The surface that this binder covers on its target, a YecA family protein from Devosia, is built mostly from helices. Methionine, leucine, alanine and phenylalanine side chains give it a nonpolar middle, with charged and polar groups, many of them acidic, around it. The binder is a 63-residue miniprotein of three helices.

The target sequence is: MTSELIELPESLLRLEDLLAEAGDDAMLLSELDGFLCCLAVGPEPIAREEWWPFEWLADERGEAKPGSAEIETLITTRLAEVERELADDEYAPLYEVDEESDEVVWEVWMAGFQQAMLLRFDYWDELMRHTGDDLRGEVAMRLASALMLSSPDNRPDDTAAEQEWAEYDEAVESMPDNLAAAAALLHQLHKAN

The starting design is: PYKYLFDLFSKNPEKAFDKLLSILISQVDDDVDEELSEEEERELFKEAMEKISEEVIENYRRR

Co-folded model of the target and the binder:
């Protein structure tokens, strides 16, 4: 809830630098954070070998890229931190911010979250189809709306009324808070029994 | 905060999800058919999720 005036911890800044050095096929830090969050809030633990190593950790010859061992350590540390922060109700997604507009680019985080959803796709498909007036239904609506809005192809067309555009813009602006709440609700849904 | 989709899901939840699914599937298969089996629909939805995440990242890096 309370924002910090202090920049990212040095470990996350280091991880971001290493990801950038690994190349254009590596995950962005925000994308990775979304992926790790989905692992942490999911319905069951996911074994490391189901998602590690990421393909972008190896070069074209299949050899580990420079820095890959340190990346693994920092990712393991961040996952544990996400799990702890969710348990303490303190987790905040690491969002990209567009330097020119100062807009939060929540879509990058959601893209990482979606990649991890694929590891248990049948579960998340069933969850998003839930229509109840309960905690599960609220999570379903938040995730379905984020998925729908994350693609630029799903914005209103050029002939849409001004009011439809205003409603779309408001929905997009609300997504950073929507996804933070979804993560907390998912933790409650899956861990609070 | 998510009023656009909330209004849609509140008014007709089953239709809202069908609309979402149709939109997402159209991004991977131009020949959308109402007579998809449940298994076919699920596979196309999975493909749509994969493509959306890839497209988002590609577009962001292009900026």
């Amino acid at each position: 809830m309370t924002s910090e005036l202090i920049e990212l911890p040095e470990s996350l800044l280091r991880l971001e630098d290493l990801l950038a050095e690994a190349g254009d096929d590596a995950m962005l830090l925000s994308e990775l954070d979304g992926f790790l969050c989905c692992l942490a809030v999911g319905p069951e633990p996911i074994a490391r070998e189901e998602w590690w190593p990421f393909e972008w950790l190896a070069d074209e010859r299949g050899e580990a890229k420079p820095g890959s061992a340190e990346i693994e350590t920092l990712i393991t540390t961040r996952l544990a931190e996400v799990e702890r922060e969710l348990a303490d109700d303190e987790y905040a997604p690491l969002y990209e911010v567009d330097e020119e507009s100062d807009e939060v680019v929540w879509e990058v985080w959601m893209a990482g979250f979606q990649q991890a959803m694929l590891l248990r796709f049948d579960y998340w498909d069933e969850l998003m189809r839930h229509t109840g007036d309960d905690l599960r239904g609220e999570v379903a609506m938040r995730l379905a709306s984020a998925l729908m809005l994350s693609s630029p192809d799903n914005r209103p067309d050029d002939t849409a009324a001004e009011q439809e555009w205003a409603e779309y813009d408001e929905a997009v602006e609300s997504m950073p808070d929507n996804l933070a709440a979804a993560a907390a609700l998912l933790h409650q849904l899956h861990k609070a029994n | 905060p998510y009023k656009y989709l909330f209004d849609l899901f509140s008014k007709n939840p089953e239709k809202a999800f069908d609309k979402l699914l149709s939109i997402l599937i159209s991004q991977v298969d131009d020949d959308v058919d109402e007579e998809l089996s449940e298994e076919e629909e699920r596979e196309l939805f999975k493909e749509a999720m994969e493509k959306i995440s890839e497209e988002v990242i590609e577009n962001y890096r292009r900026r």

All structures and binding changes described here are computed predictions for each variant, not measurements.

At the start, the binder's third helix runs along the target, with F45 and M49 against target F121 and L147, and I57 and Y60 against target V108. From the first two helices, binder L5, F9 and L20 cover a patch around target A144 and M148. Each round mutates the current lead, the best design so far, and is compared with it.

The first round combines F17H and L21T, and predicted affinity is essentially unchanged. Histidine rests against target M128 and R129 as the phenylalanine does, suggesting that a more polar ring can serve here. Threonine turns a marginal contact with target R129 into a hydrogen bond, but the pair brings no net benefit, and the starting design remains the current lead.

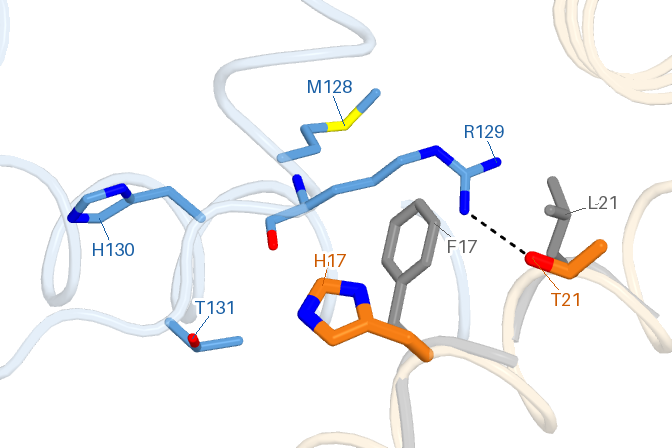
F17H and L21T beside target M128, R129 and T131, with old side chains in gray, new ones in orange and target residues in blue. Here and below, any dashes link polar atoms that lie close in one sampled model; some don't hold up in repeat predictions, and the text doesn't count them.

In round two, Y2N has a neutral predicted effect. The tyrosine, near the beginning of the first helix, only grazes target M141, R142 and S174, and the asparagine only grazes target A171. Binder P13 also loses contact with target T131. In this pose the ring probably has little interaction to give up. The mutation is not kept.

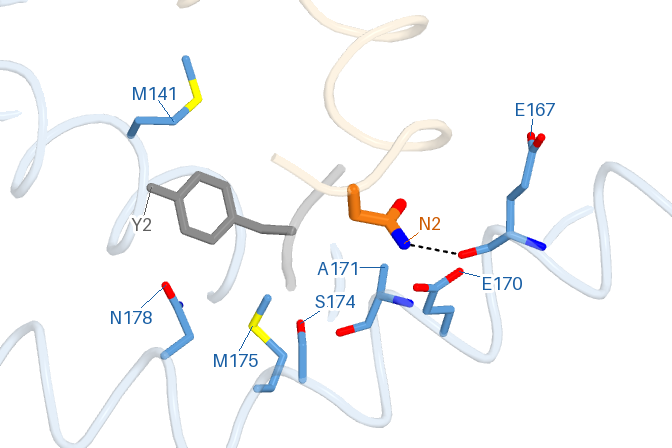
Y2N shown with target M141, E167, A171 and S174.

Round three pairs F45L with I52L in the third helix, leaving predicted affinity about the same. Binder F45 spans target F121, D125, M128 and L147, whereas the smaller leucine reaches only F121. At position 52, either isomer lies against target S150 and S151. Binder L24 and M49 also lose target L147, and binder K46 loses target L118. The contacts do not explain why these losses are tolerated, and neither mutation is retained.

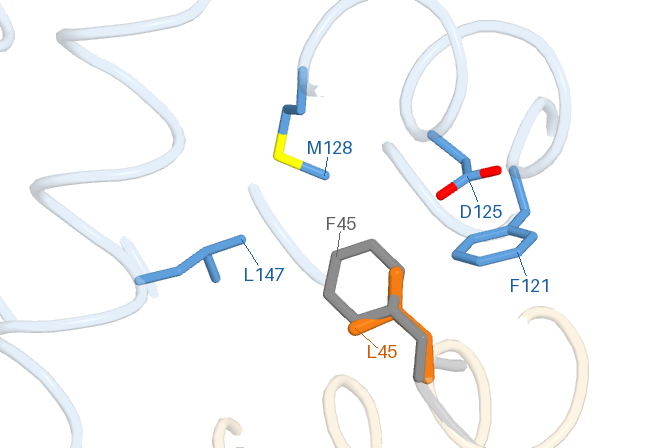
F45L among target F121, D125, M128 and L147.

F17Y, in round four, is expected neither to enhance nor to reduce affinity. The ring stays against target M128 and R129, while its new hydroxyl forms a hydrogen bond with target D125. Such a bond may do little more than replace bonds to water. The current lead keeps F17.

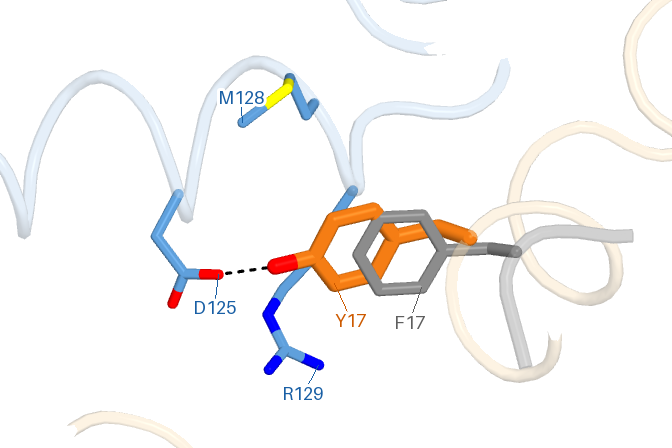
F17Y next to target D125, M128 and R129.

Round five introduces Y4E, which is predicted to strengthen binding. The tyrosine leans on target E167, but the glutamate has no lasting contact with the target. Instead, the pose shifts: binder Y2 now hydrogen-bonds to the backbone of target N154 and lies against target L149 and Y168, while binder E55 and V56 meet target P152. Replacing a bulky ring with a negative charge near an acidic residue may let the first helix settle differently, so the benefit appears indirect. This variant becomes the current lead.

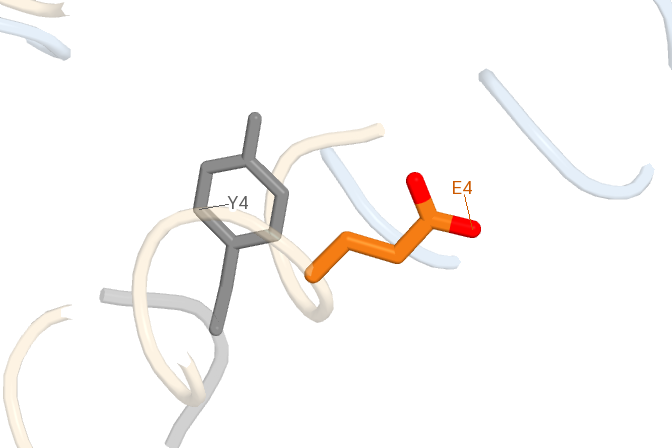
Y4E, with the old binder laid onto the new pose and no target residue near enough to draw.

With Y2F and Q27L in round six, predicted affinity increases. Lacking the hydroxyl, F2 gives up the bond to target N154, but it keeps target L149 and Y168 and adds P156 and E167, a largely nonpolar setting suited to a plain ring. In the second helix, L27 forfeits the glutamine's hydrogen bonds to target S151 and N154 and only skims the surface. Binder K3 gains a backbone hydrogen bond with target E164 and a salt bridge to target E167, while binder I52 and E55 draw away from the target. Better seating of the first helix is a plausible cause, although the two mutations cannot be credited separately. Both are carried forward.

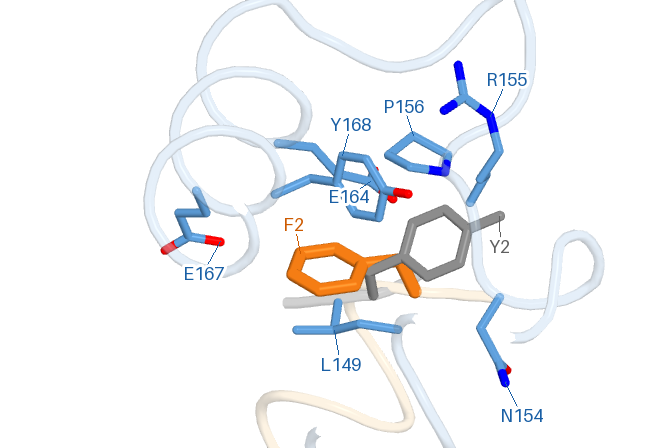
Y2F, with the old binder laid onto the new pose, near target L149, N154, P156, E167 and Y168.

Round seven makes M49Y and I52V, and the predicted effect is negative. Binder M49 sits among target Q114, M117, L118 and F121, with a backbone hydrogen bond to Q114. Tyrosine extends to target M128 and L147 as well, but loses that bond. Contacts rearrange elsewhere: binder F45 loses target M128, and the salt bridge to target R129 passes from binder E41 to D18. Position 52 is peripheral with either side chain. The rigid ring may crowd a site that suits flexible methionine, though a contribution from I52V cannot be excluded. Both mutations are dropped.

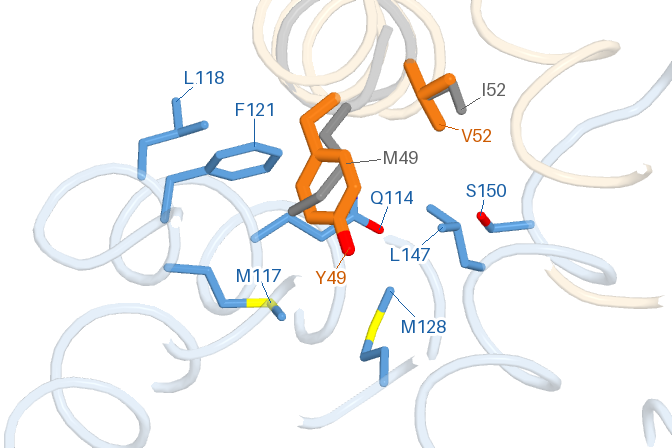
M49Y and I52V with target Q114, M117, L118, F121, M128, L147 and S150.

D18E and N59E, in round eight, make no appreciable difference to predicted affinity. Binder D18 has only a faint contact with target R129, which the glutamate does not sustain, and position 59 has no steady partner before or after. Both seem to lie outside the working interface, and the current lead stands.

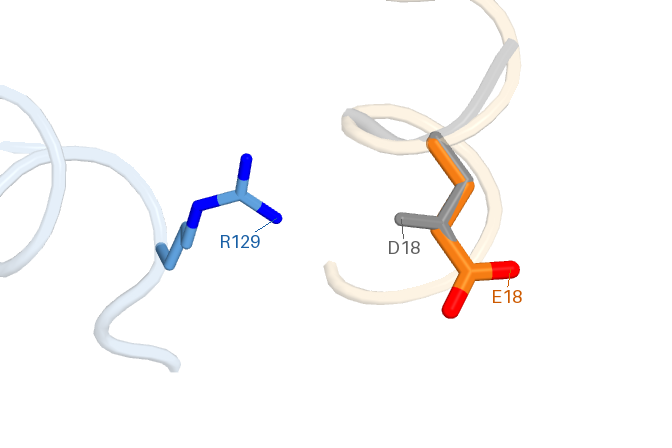
D18E shown with target R129.

In round nine, E41T leaves predicted binding much as it is. The short, neutral threonine cannot keep the glutamate's salt bridge and merely brushes target R129. That ion pair therefore seems dispensable, as is common where water competes for the charges. The mutation is not adopted.

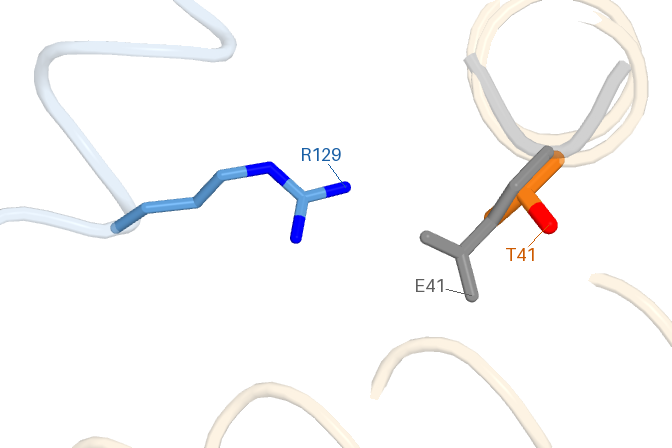
E41T beside target R129.

Round ten brings S53I, with no clear change in predicted affinity. The serine touches target A111, and the larger isoleucine also reaches target Q114 and Q115. Binder F6 gains target E167, but binder L24 loses target L147 and binder M49 loses its hydrogen bond with target Q114. Gains and losses may cancel, and S53 stays.

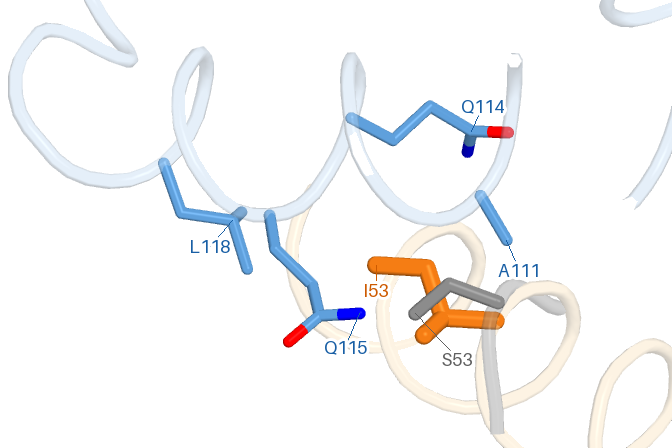
S53I facing target A111, Q114, Q115 and L118.

For N59E alone, in round eleven, the predicted effect is neutral. Neither asparagine nor glutamate engages the target consistently from this third-helix position, in agreement with round eight. The current lead is unchanged.

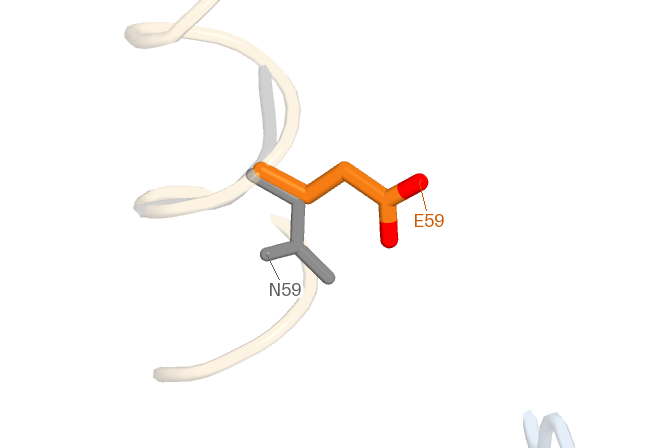
N59E, with no target residue close enough to be shown.

Round twelve combines I23L and E41D, and predicted affinity is lower. Binder I23 lightly touches target D153 and N154, and leucine keeps only the light contact with N154. Aspartate preserves the salt bridge to target R129, while binder M49 loses target L118. A shorter bridge or altered branching might displace the helices, but the contacts give no clear explanation and single out neither mutation. The pair is discarded.

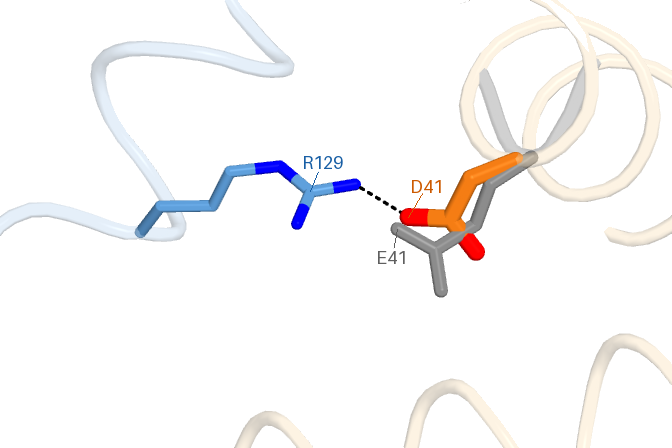
E41D next to target R129.

In round thirteen, F2K with R61M is predicted to weaken binding greatly. Lysine gives up the ring's seat among target L149, P156, E167 and Y168, making only glancing contact with target M148 and L149, and neighbouring binder K3 loses target E164. At the far end of the interface, methionine still touches target L28 but cannot reproduce the arginine's hydrogen bonds to the backbone of target D24 and A26. Binder D7 moves away from the like charge of target E167, evidently without compensating. Both ends appear to loosen, so the loss cannot be assigned to one mutation. Neither is kept.

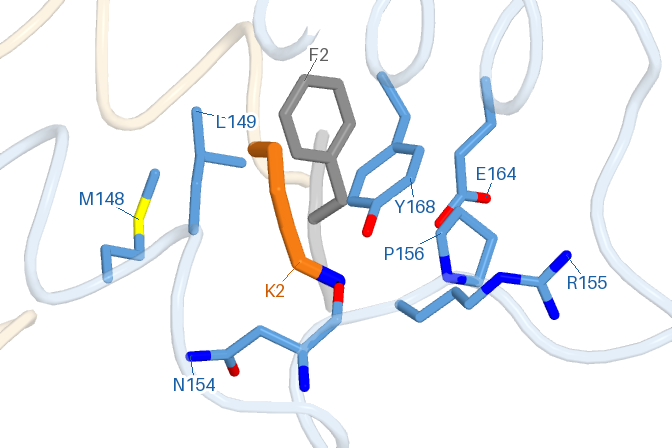
F2K with target M148, L149, P156, E164 and Y168.

Predicted affinity holds steady with R42H in round fourteen. The arginine lies against target F121 and forms a salt bridge with target D125. Histidine keeps those neighbours and hydrogen-bonds to target D122 and D125, perhaps an even exchange. Binder M49 again loses target L118, so that loss alone is unlikely to explain round twelve. The current lead retains R42.

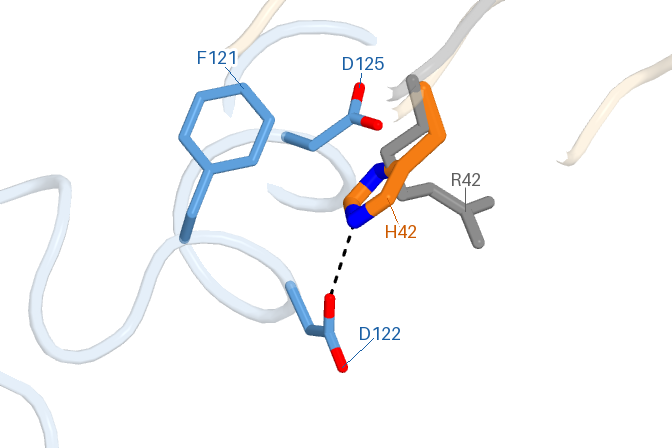
R42H beside target F121, D122 and D125.

Round fifteen joins K3V and E14D, which together are expected to reduce affinity. Valine still touches target E164 and E167, but both the backbone hydrogen bond and the salt bridge disappear. In the second helix, D14 turns a faint contact with target T131 into a hydrogen bond, and binder F2, L27 and I52 pick up contacts. Removing a positive charge from an acidic patch is the likelier cause, although neither mutation is examined alone. Both are set aside.

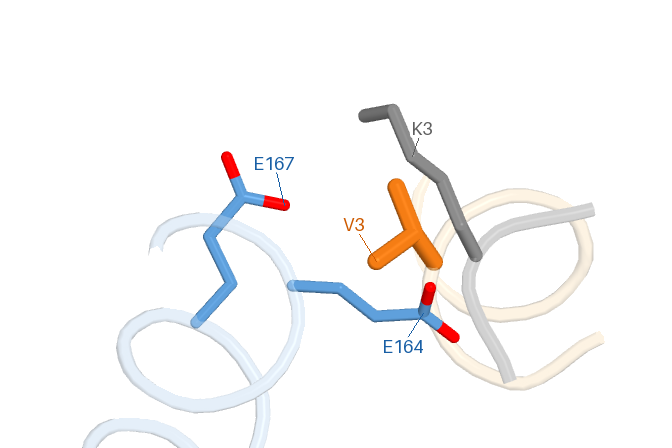
K3V next to target E164 and E167.

The best design overall is the one from round six, carrying Y2F, Y4E and Q27L, and its predicted affinity is far higher than that of the starting design. Its interface is modelled with confidence.

Its sequence is: PFKELFDLFSKNPEKAFDKLLSILISLVDDDVDEELSEEEERELFKEAMEKISEEVIENYRRR

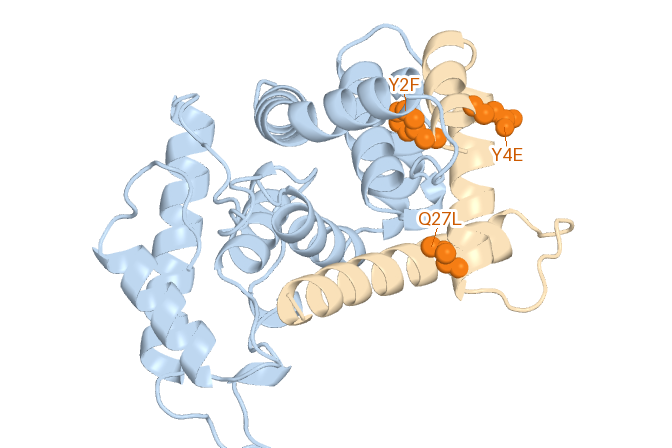
The whole final complex, with the target in pale blue, the binder in pale orange and side chains that differ from the start as orange spheres.

Against this target, the predictions favor a nonpolar centre secured at both ends. In the modelled centre, binder L5, F9, L20, L24, F45 and M49 cover the target's hydrophobic helical surface, with leucine tolerated at position 45. At one end, the favored arrangement has phenylalanine at position 2 against target L149, P156 and Y168, lysine at position 3 beside target E164 and E167, and glutamate rather than tyrosine at position 4. At the other, binder I57 and Y60 supply nonpolar and aromatic contact around target V108, and binder R61 donates hydrogen bonds to the target backbone.

Extra hydrogen bonds from binder positions 17, 21 and 42 bring no predicted gain, and the salt bridge at position 41 appears optional. The changes to avoid, each known only as a pair, are tyrosine at 49 with valine at 52, leucine at 23 with aspartate at 41, valine at 3 with aspartate at 14, and above all losing the ring at position 2 together with the arginine at position 61.